The target is a YfiR family protein from Roseateles.

Target sequence: MSSGRFSISSCRRILLLACCLCSPALAGDEAARALVQADSGLGTPALVGAILGYTAWPGSSRTLTLCVSRGAAEAGAILAQLEGLKLRWPMQGRSIEADTPPPGGCDAVYFEGWDTQAQRQALHGLAGRPVLSIGRGAEFCSDGGLFCLAPGAGGLRFEVNLDAVSRSGLRVHPQVLRLARPRAAGVS

Starting binder sequence: MSSTLRAERYRDEDDPNIIYYLIYDEDGNPIRAFAVYEDDDDPLTFEYDGVKYEVTKEGYIRAID

Computed backbone of the complex, before any changes:
Amino acid sequence: MSSGRFSISSCRRILLLACCLCSPALAGDEAARALVQADSGLGTPALVGAILGYTAWPGSSRTLTLCVSRGAAEAGAILAQLEGLKLRWPMQGRSIEADTPPPGGCDAVYFEGWDTQAQRQALHGLAGRPVLSIGRGAEFCSDGGLFCLAPGAGGLRFEVNLDAVSRSGLRVHPQVLRLARPRAAGVS
Amino acid sequence: MSSTLRAERYRDEDDPNIIYYLIYDEDGNPIRAFAVYEDDDDPLTFEYDGVKYEVTKEGYIRAID
Repeated sequence: MSSGRFSISSCRRILLLACCLCSPALAGDEAARALVQADSGLGTPALVGAILGYTAWPGSSRTLTLCVSRGAAEAGAILAQLEGLKLRWPMQGRSIEADTPPPGGCDAVYFEGWDTQAQRQALHGLAGRPVLSIGRGAEFCSDGGLFCLAPGAGGLRFEVNLDAVSRSGLRVHPQVLRLARPRAAGVS
Repeated sequence: MSSTLRAERYRDEDDPNIIYYLIYDEDGNPIRAFAVYEDDDDPLTFEYDGVKYEVTKEGYIRAID
């Protein structure tokens, strides 16, 4: 009864929230890991924004353009965040269709919802150019994409096509790989 | 043609559940990087120079198919 108040894990199960997640720095139980993954800030807009922040374009400072596939699930949020980001390069947003090569003037492109052949053609047209391409699925990198996001059993799988980055003339900060990490639980 | 790629496997310093793989060509140029959870059982595969590869959990690379 007394430990029943302790109730087994009243603190541990609640609210992600506050309890279980914030504590475990190392191995948590399976439930704590799942909560950390769900609450890690894995949202596509934040991830795209972070990748932009780790990338440098060649040449003089100028306003860059992020082109976002119109059909992407969070296209609006990806575009809207640009005003709040503190990027080294000023960035404006643009929606593009998923069935034609990206128009000239895209410095970064977020791909989602493209037909496989259309995506390959678009990526082929970007090869060797300083255009940051972000997409989903392992095939995206196999087709020449630069950053490839995919779900994995334990969460997000993150792949960078380093030889394609090298050929593009973009520079990408090595810390970009740590984007696969869930947010560290607070120390509280 | 180099059929010998090399992988380096290392663990994230802060989150022991995260594993990084860096893949190099025969000349030592990095060509791919992955970040995955250690308990992710999905195969790590990629295509390079027309050849499909798999990276094993131990950090070895082999051509497949």

All the structures and effects described here come from computation, not measurement.

Against the target, the E47I form is predicted to perform better than the starting design. Glu47, on the binder's fourth strand, only grazes the target's Ser142, whereas isoleucine packs against it, perhaps because a nonpolar side chain gives up water more readily than a carboxylate. Binder Arg32 gains packing on target Glu159 and binder Asp40 a hydrogen bond to the backbone of target Ala153, while binder Leu44 leaves target Arg157. This variant becomes the reference.

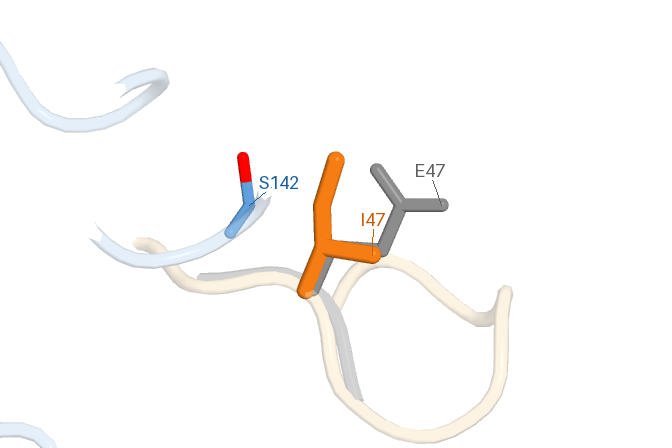
E47I beside target Ser142, with the old side chain in gray, the new one in orange and the target in blue. The close-ups each come from a single predicted structure, whose polar contacts are dashed; the text counts only contacts that most of the models share.

Put simply, Y20L/A33V/V36W is expected to make the binder stick far less tightly, and no reliable complex emerges. In the reference, Tyr20 and Ala33 both rest on the target's Leu177, Ala33 also meets its Leu162, and Val36 lies against its Arg157. Shortening one side chain while enlarging two may spoil this fit, though the effects cannot be separated.

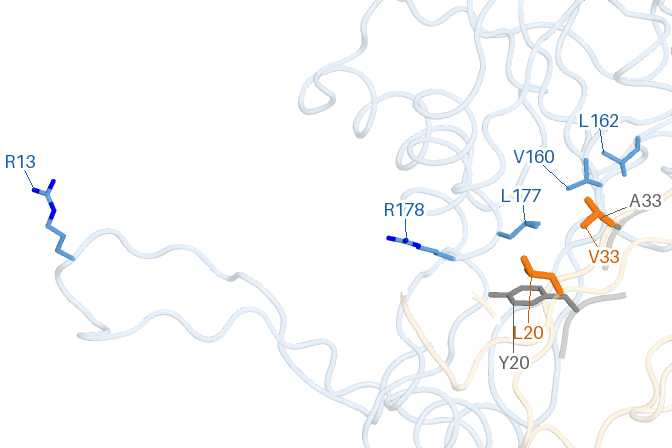
A33V and Y20L near target Val160, Leu162, Leu177 and Arg178.

From what the model says, D12N/Y20R/F46H likely diminishes binding greatly, leaving the binder's placement uncertain. Asparagine lacks the charge with which Asp12 pairs with target Arg178, and arginine puts a positive charge where Tyr20 covers target Leu177. Either could be costly. Binder Phe46 has only a marginal contact, with target Glu159.

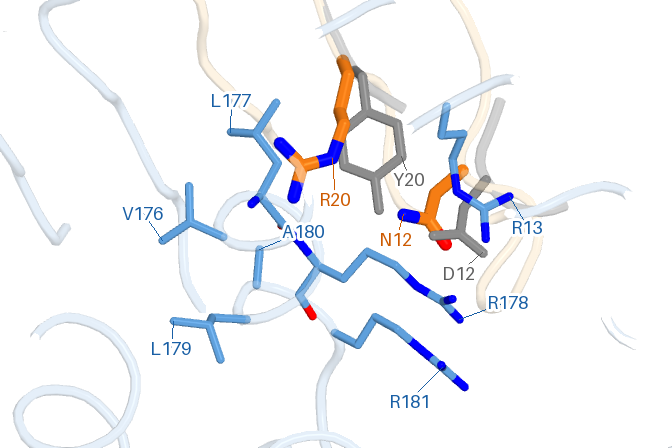
Y20R and D12N overlaid on the reference pose, near target Leu177, Arg178 and Arg181.

The E13L/P30V/I31H/V36E form performs far worse than the reference in the prediction and has no dependable pose. Two of the mutations put polar groups at packing positions on the binder's third strand, where Ile31 meets target Asp163 and Val36 meets target Arg157. The binder's loop residues Glu13 and Pro30 make little or no contact, but that does not clear them of blame.

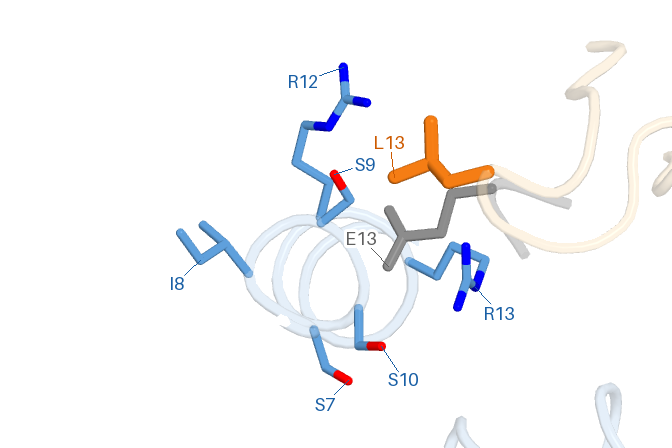
E13L overlaid on the reference pose, near target Ser9, Ser10, Arg12 and Arg13.

I31V alone is predicted to make the binder stick less tightly. Ile31 forms backbone hydrogen bonds with the target's Leu162 and Asp163. Valine, one carbon smaller, still packs on Asp163 but keeps only the bond to Leu162. The longer side chain may help hold this end of the strand in place.

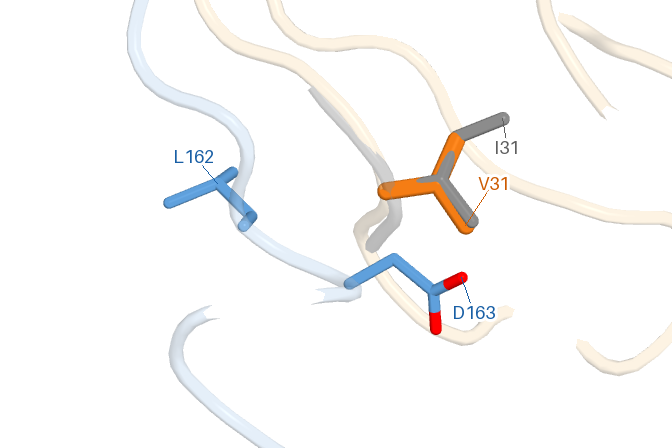
I31V beside target Leu162 and Asp163.

According to the model, Y10K/D12N/A33S likely weakens binding severely, and the complex cannot be placed with confidence. Binder Tyr10 has no stable contact to lose. Asn12, however, cannot form the salt bridge to target Arg178, and Ser33 brings a hydroxyl to the target's greasy Leu162 and Leu177. Both are plausible penalties.

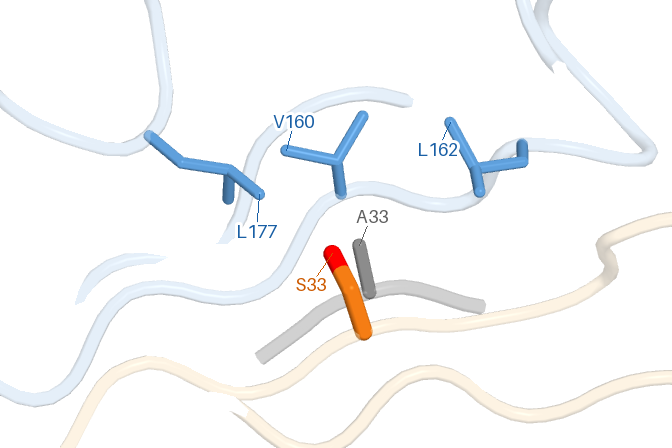
A33S overlaid on the reference pose, near target Val160, Leu162 and Leu177.

Against the target, the E13L form is computed to perform far worse than the reference. Neither glutamate nor leucine at this binder loop position touches the target consistently, yet the pose shifts. Direct contacts do not explain the loss, which shows that a residue can matter without being part of the interface.

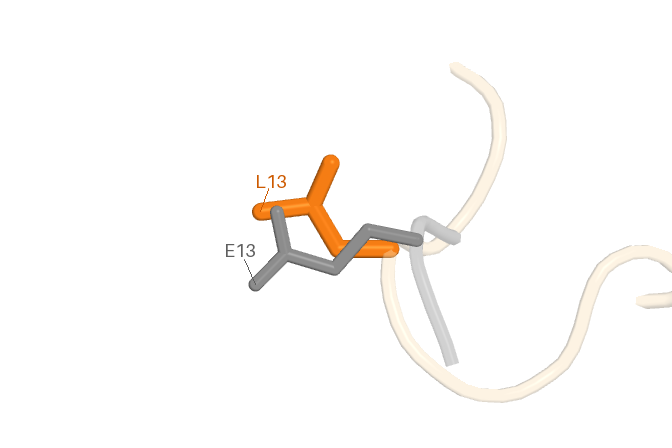
E13L with the old binder laid onto the new pose and no target residue close enough to draw.

R32F/Y37P/D40S is expected to loosen the binder's hold greatly, and no convincing pose remains. Arg32 forms a salt bridge with target Glu159 and a hydrogen bond with target Asn161, Asp40 pairs with target Arg157, and Tyr37 covers the target's Gly154, Gly155 and Pro182. The variant removes both charges and the tyrosine ring, and proline also suits a strand poorly.

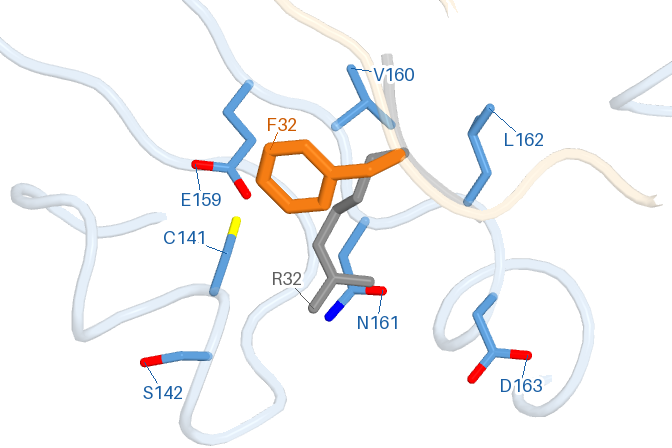
R32F overlaid on the reference pose, near target Glu159 and Asn161.

From what the model says, E13R/P30E/A35V/D39E likely reduces binding sharply, with no trustworthy complex. Ala35 bonds to target Phe158 through its backbone, which valine could also do, and the three binder loop residues have little or no target contact. Position 13 is a suspect, given its sensitivity to leucine, but the cause is unresolved.

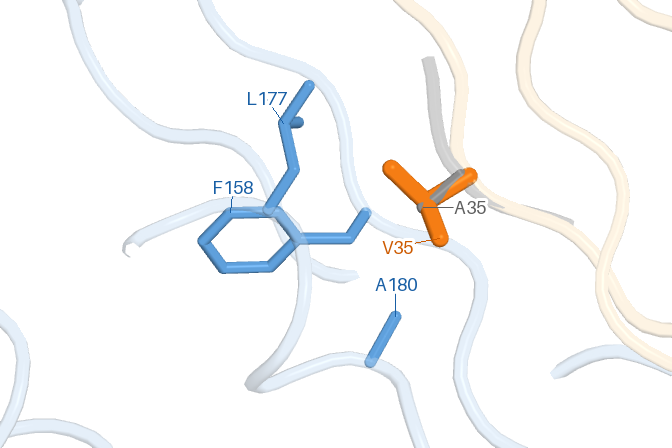
A35V overlaid on the reference pose, near target Phe158, Leu177 and Ala180.

The I18L/L22I/A35V/D39Q form is predicted to perform better than the reference. Val35 keeps the backbone bond to target Phe158 and adds nonpolar packing on that residue, Leu177 and Ala180, so valine can be accommodated here. Leu18 keeps its contact with target Arg181 and trades Pro182 for Ala180. Gln39 settles against the target's Ala153 and Gly154, which aspartate only brushed, while binder position 22 stays peripheral. Binder Asp14 also gains a salt bridge with target Arg181. No one mutation can be credited, and all four join E47I in the new reference.

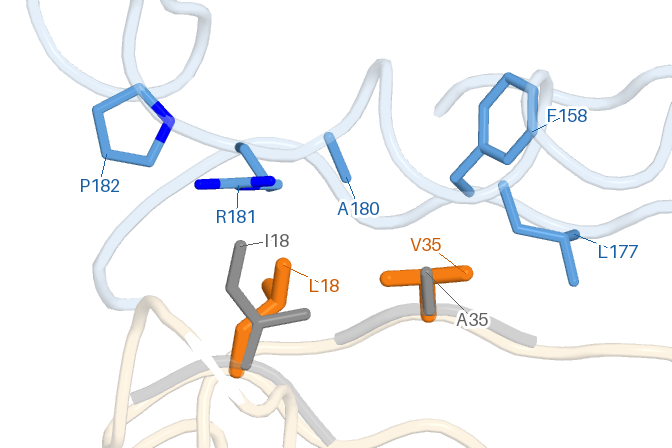
A35V and I18L near target Phe158, Leu177, Ala180, Arg181 and Pro182.

Put simply, Y20L/V35I/Y37A makes the modelled binder stick far less tightly. Ile35 preserves the contacts of valine, but Leu20 no longer reaches target Leu177. Ala37 gives up the tyrosine's packing on the target's Gly154, Gly155 and Pro182 and its hydrogen bond to the backbone of Ala180. Binder Tyr48 also leaves target Asp163. Losing the reach of two aromatic rings is the likeliest explanation.

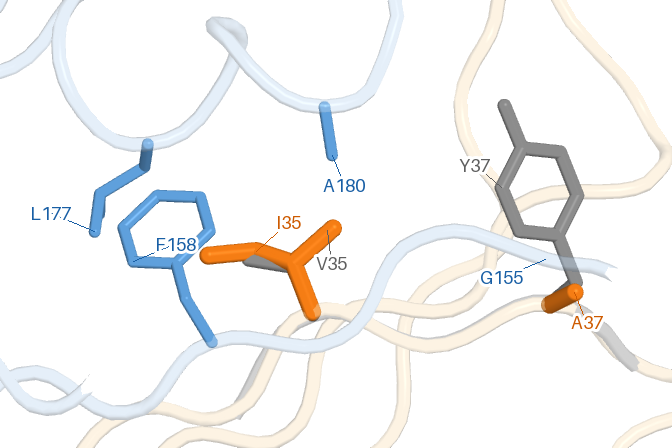
V35I and Y37A near target Gly155, Phe158, Leu177 and Ala180.

In the model, I31F/R32P/A33W likely diminishes binding greatly, and the binder finds no well-defined position. These three residues lie along the target's Glu159 to Asp163. Proline removes the salt bridge and hydrogen bond of Arg32 and may distort the strand, while large rings on either side could obstruct backbone pairing.

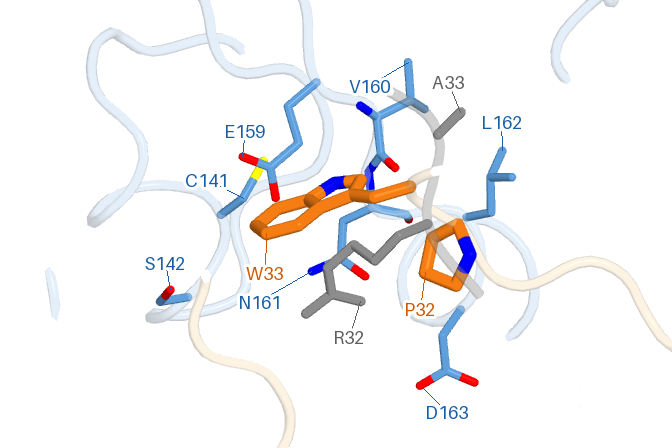
A33W and R32P overlaid on the reference pose, along target Glu159 to Asp163.

Against the target, the F34Y form is predicted to perform far worse than the reference. Tyrosine packs on target Glu159 as phenylalanine does and even adds a hydrogen bond to it, but binder Tyr48 loses its contact with target Asp163. These small changes hardly explain so large a drop. An extra hydrogen bond does not guarantee a better design.

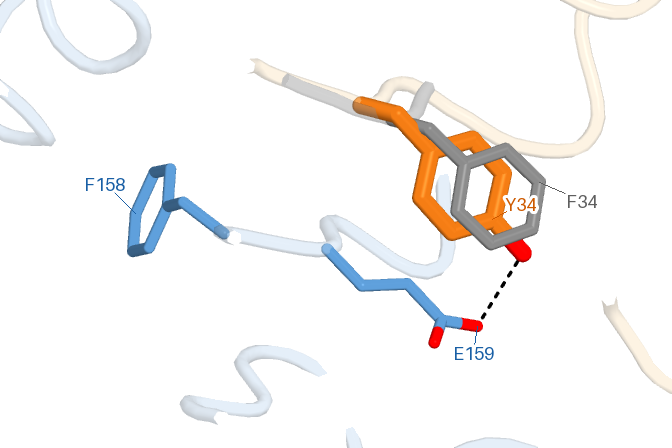
F34Y beside target Phe158 and Glu159.

A33I is expected to make the binder stick much less tightly. Isoleucine retains the backbone bond to target Val160 and the packing on Leu162 and Leu177, and now packs on Val160 too. Elsewhere, binder Asp14 loses its salt bridge with target Arg181, and binder Tyr48 parts from target Asp163. The added bulk may wedge the partners apart, suggesting that alanine already fills the space available.

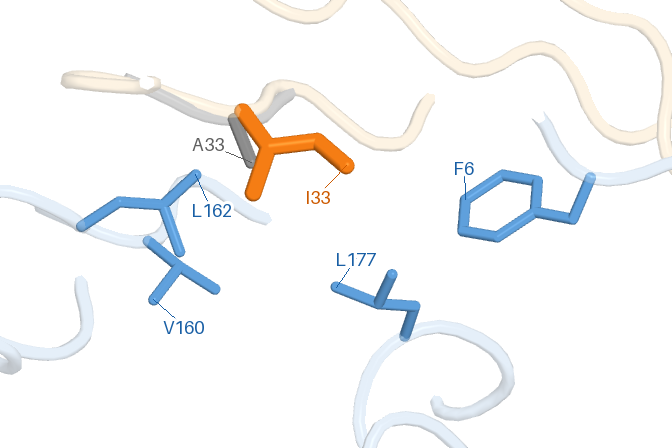
A33I among target Val160, Leu162 and Leu177.

From what the model says, D12E/A33M/F34N likely weakens binding drastically, leaving no credible pose. Glu12 keeps the charge of a residue that, in this reference, only skims the target's Arg178 and Arg181. More probably, Met33 crowds the space beside target Leu162 and Leu177, or Asn34 fails to replace the ring lying on target Glu159.

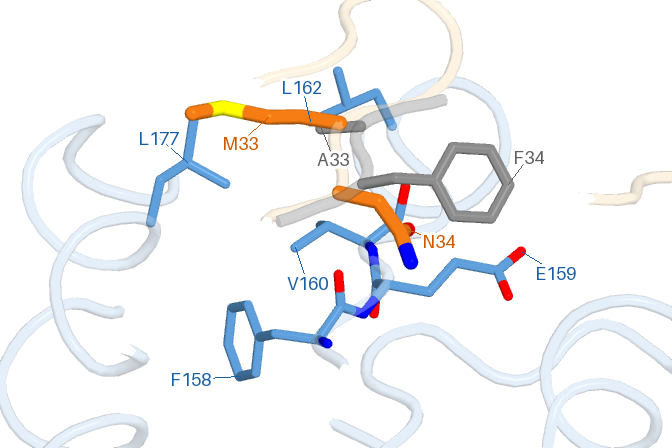
A33M and F34N overlaid on the reference pose, near target Glu159, Val160, Leu162 and Leu177.

The P30N form is computed to perform worse than the reference. Pro30, in the loop before the binder's third strand, scarcely meets the target's Leu162 and Asp163, whereas asparagine packs on Leu162. The contact evidently brings no net benefit, perhaps because an amide suits leucine poorly or because proline's rigidity helps position the strand.

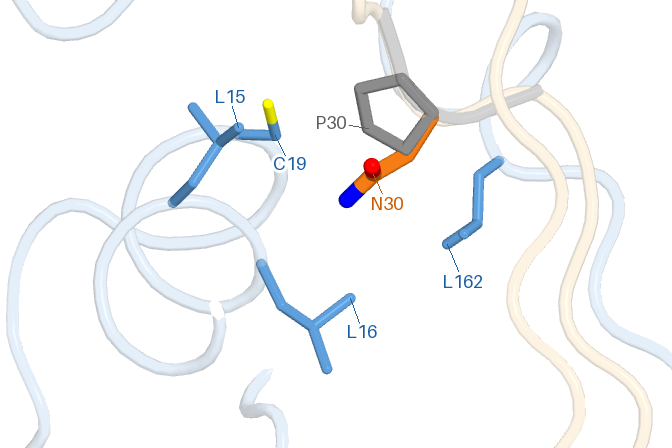
P30N near target Leu15, Leu16, Cys19 and Leu162.

Put simply, L18I/R32L/F34K is predicted to make the binder stick far less tightly, and its placement becomes unreliable. Ile18 merely restores the starting residue near target Arg181. Leu32 cannot make the polar bonds of arginine to the target's Glu159 and Asn161, and Lys34, although opposite in charge to Glu159, apparently does not compensate.

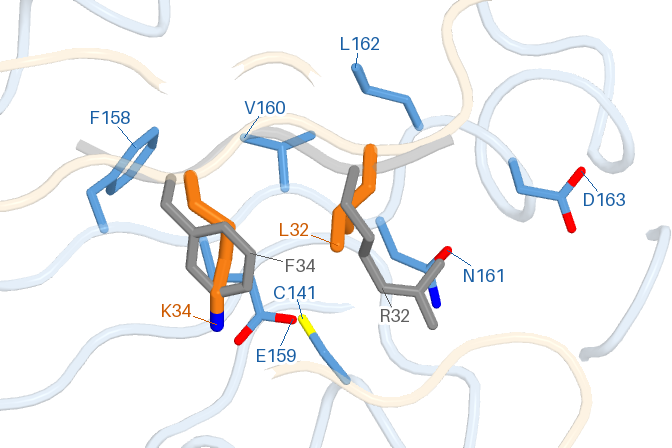
R32L and F34K overlaid on the reference pose, near target Glu159 and Asn161.

According to the model, Y10E/Y20F/V35A likely enhances binding. Phe20 keeps an aromatic ring on target Leu177 and also packs on Arg178, so the tyrosine hydroxyl appears dispensable. Ala35 retains the backbone bond to target Phe158 and the contact with Leu177, while giving up packing on Phe158 and Ala180. Glu10, like the tyrosine before it, has no lasting target contact. The individual contributions are unknown, and the variant becomes the reference.

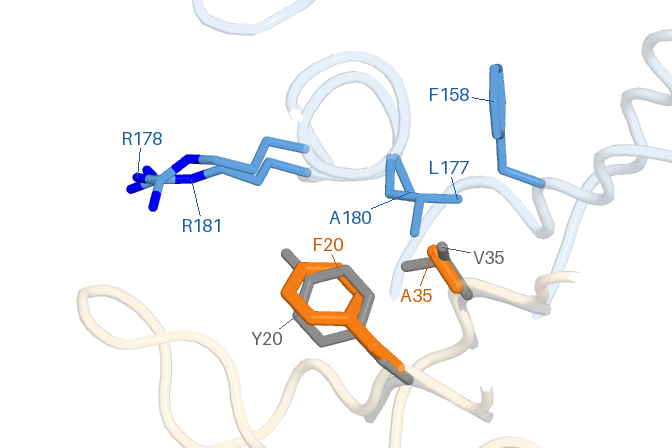
V35A and Y20F near target Phe158, Leu177, Arg178 and Ala180.

This design, carrying Y10E/I18L/Y20F/L22I/D39Q/E47I relative to the start, is the best overall. Its interface is modelled with confidence, and it is predicted to bind far better than the starting binder.

Final binder sequence: MSSTLRAERERDEDDPNLIFYIIYDEDGNPIRAFAVYEQDDDPLTFIYDGVKYEVTKEGYIRAID

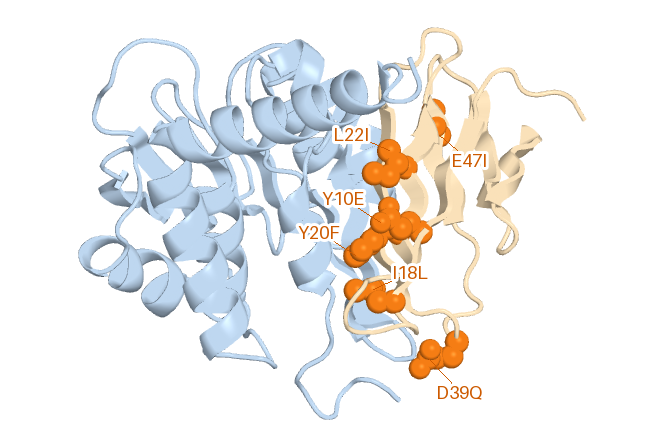
The whole final complex, with the target in pale blue, the binder in pale orange and the side chains that differ from the start as orange spheres.

The predictions favor a binder whose third strand pairs with the target's backbone, through Ile31 with Leu162 and Asp163, Ala33 with Val160, and position 35 with Phe158. Position 33 does best as alanine, while 35 accepts alanine or valine. The target's nonpolar patch around Leu177 and Ala180 is well served by an aromatic ring at binder position 20 and leucine at 18. The favored designs also keep Phe34 on target Glu159, Tyr37 across the target's Gly154, Gly155 and Pro182, and Ile47 on target Ser142.

Around this core, they match the target's charges: binder Arg32 faces Glu159, binder Asp12 and Asp14 face Arg178 and Arg181, and binder Asp40 and Asp42 face Arg157, although none of these salt bridges is tested alone. The clearest things to avoid are added bulk at binder position 33, tyrosine at 34, a shorter side chain at 31, and replacing Glu13 with leucine or Pro30 with asparagine. Added contacts are not enough in themselves, since several of those mutations gain one and still lower the predicted binding.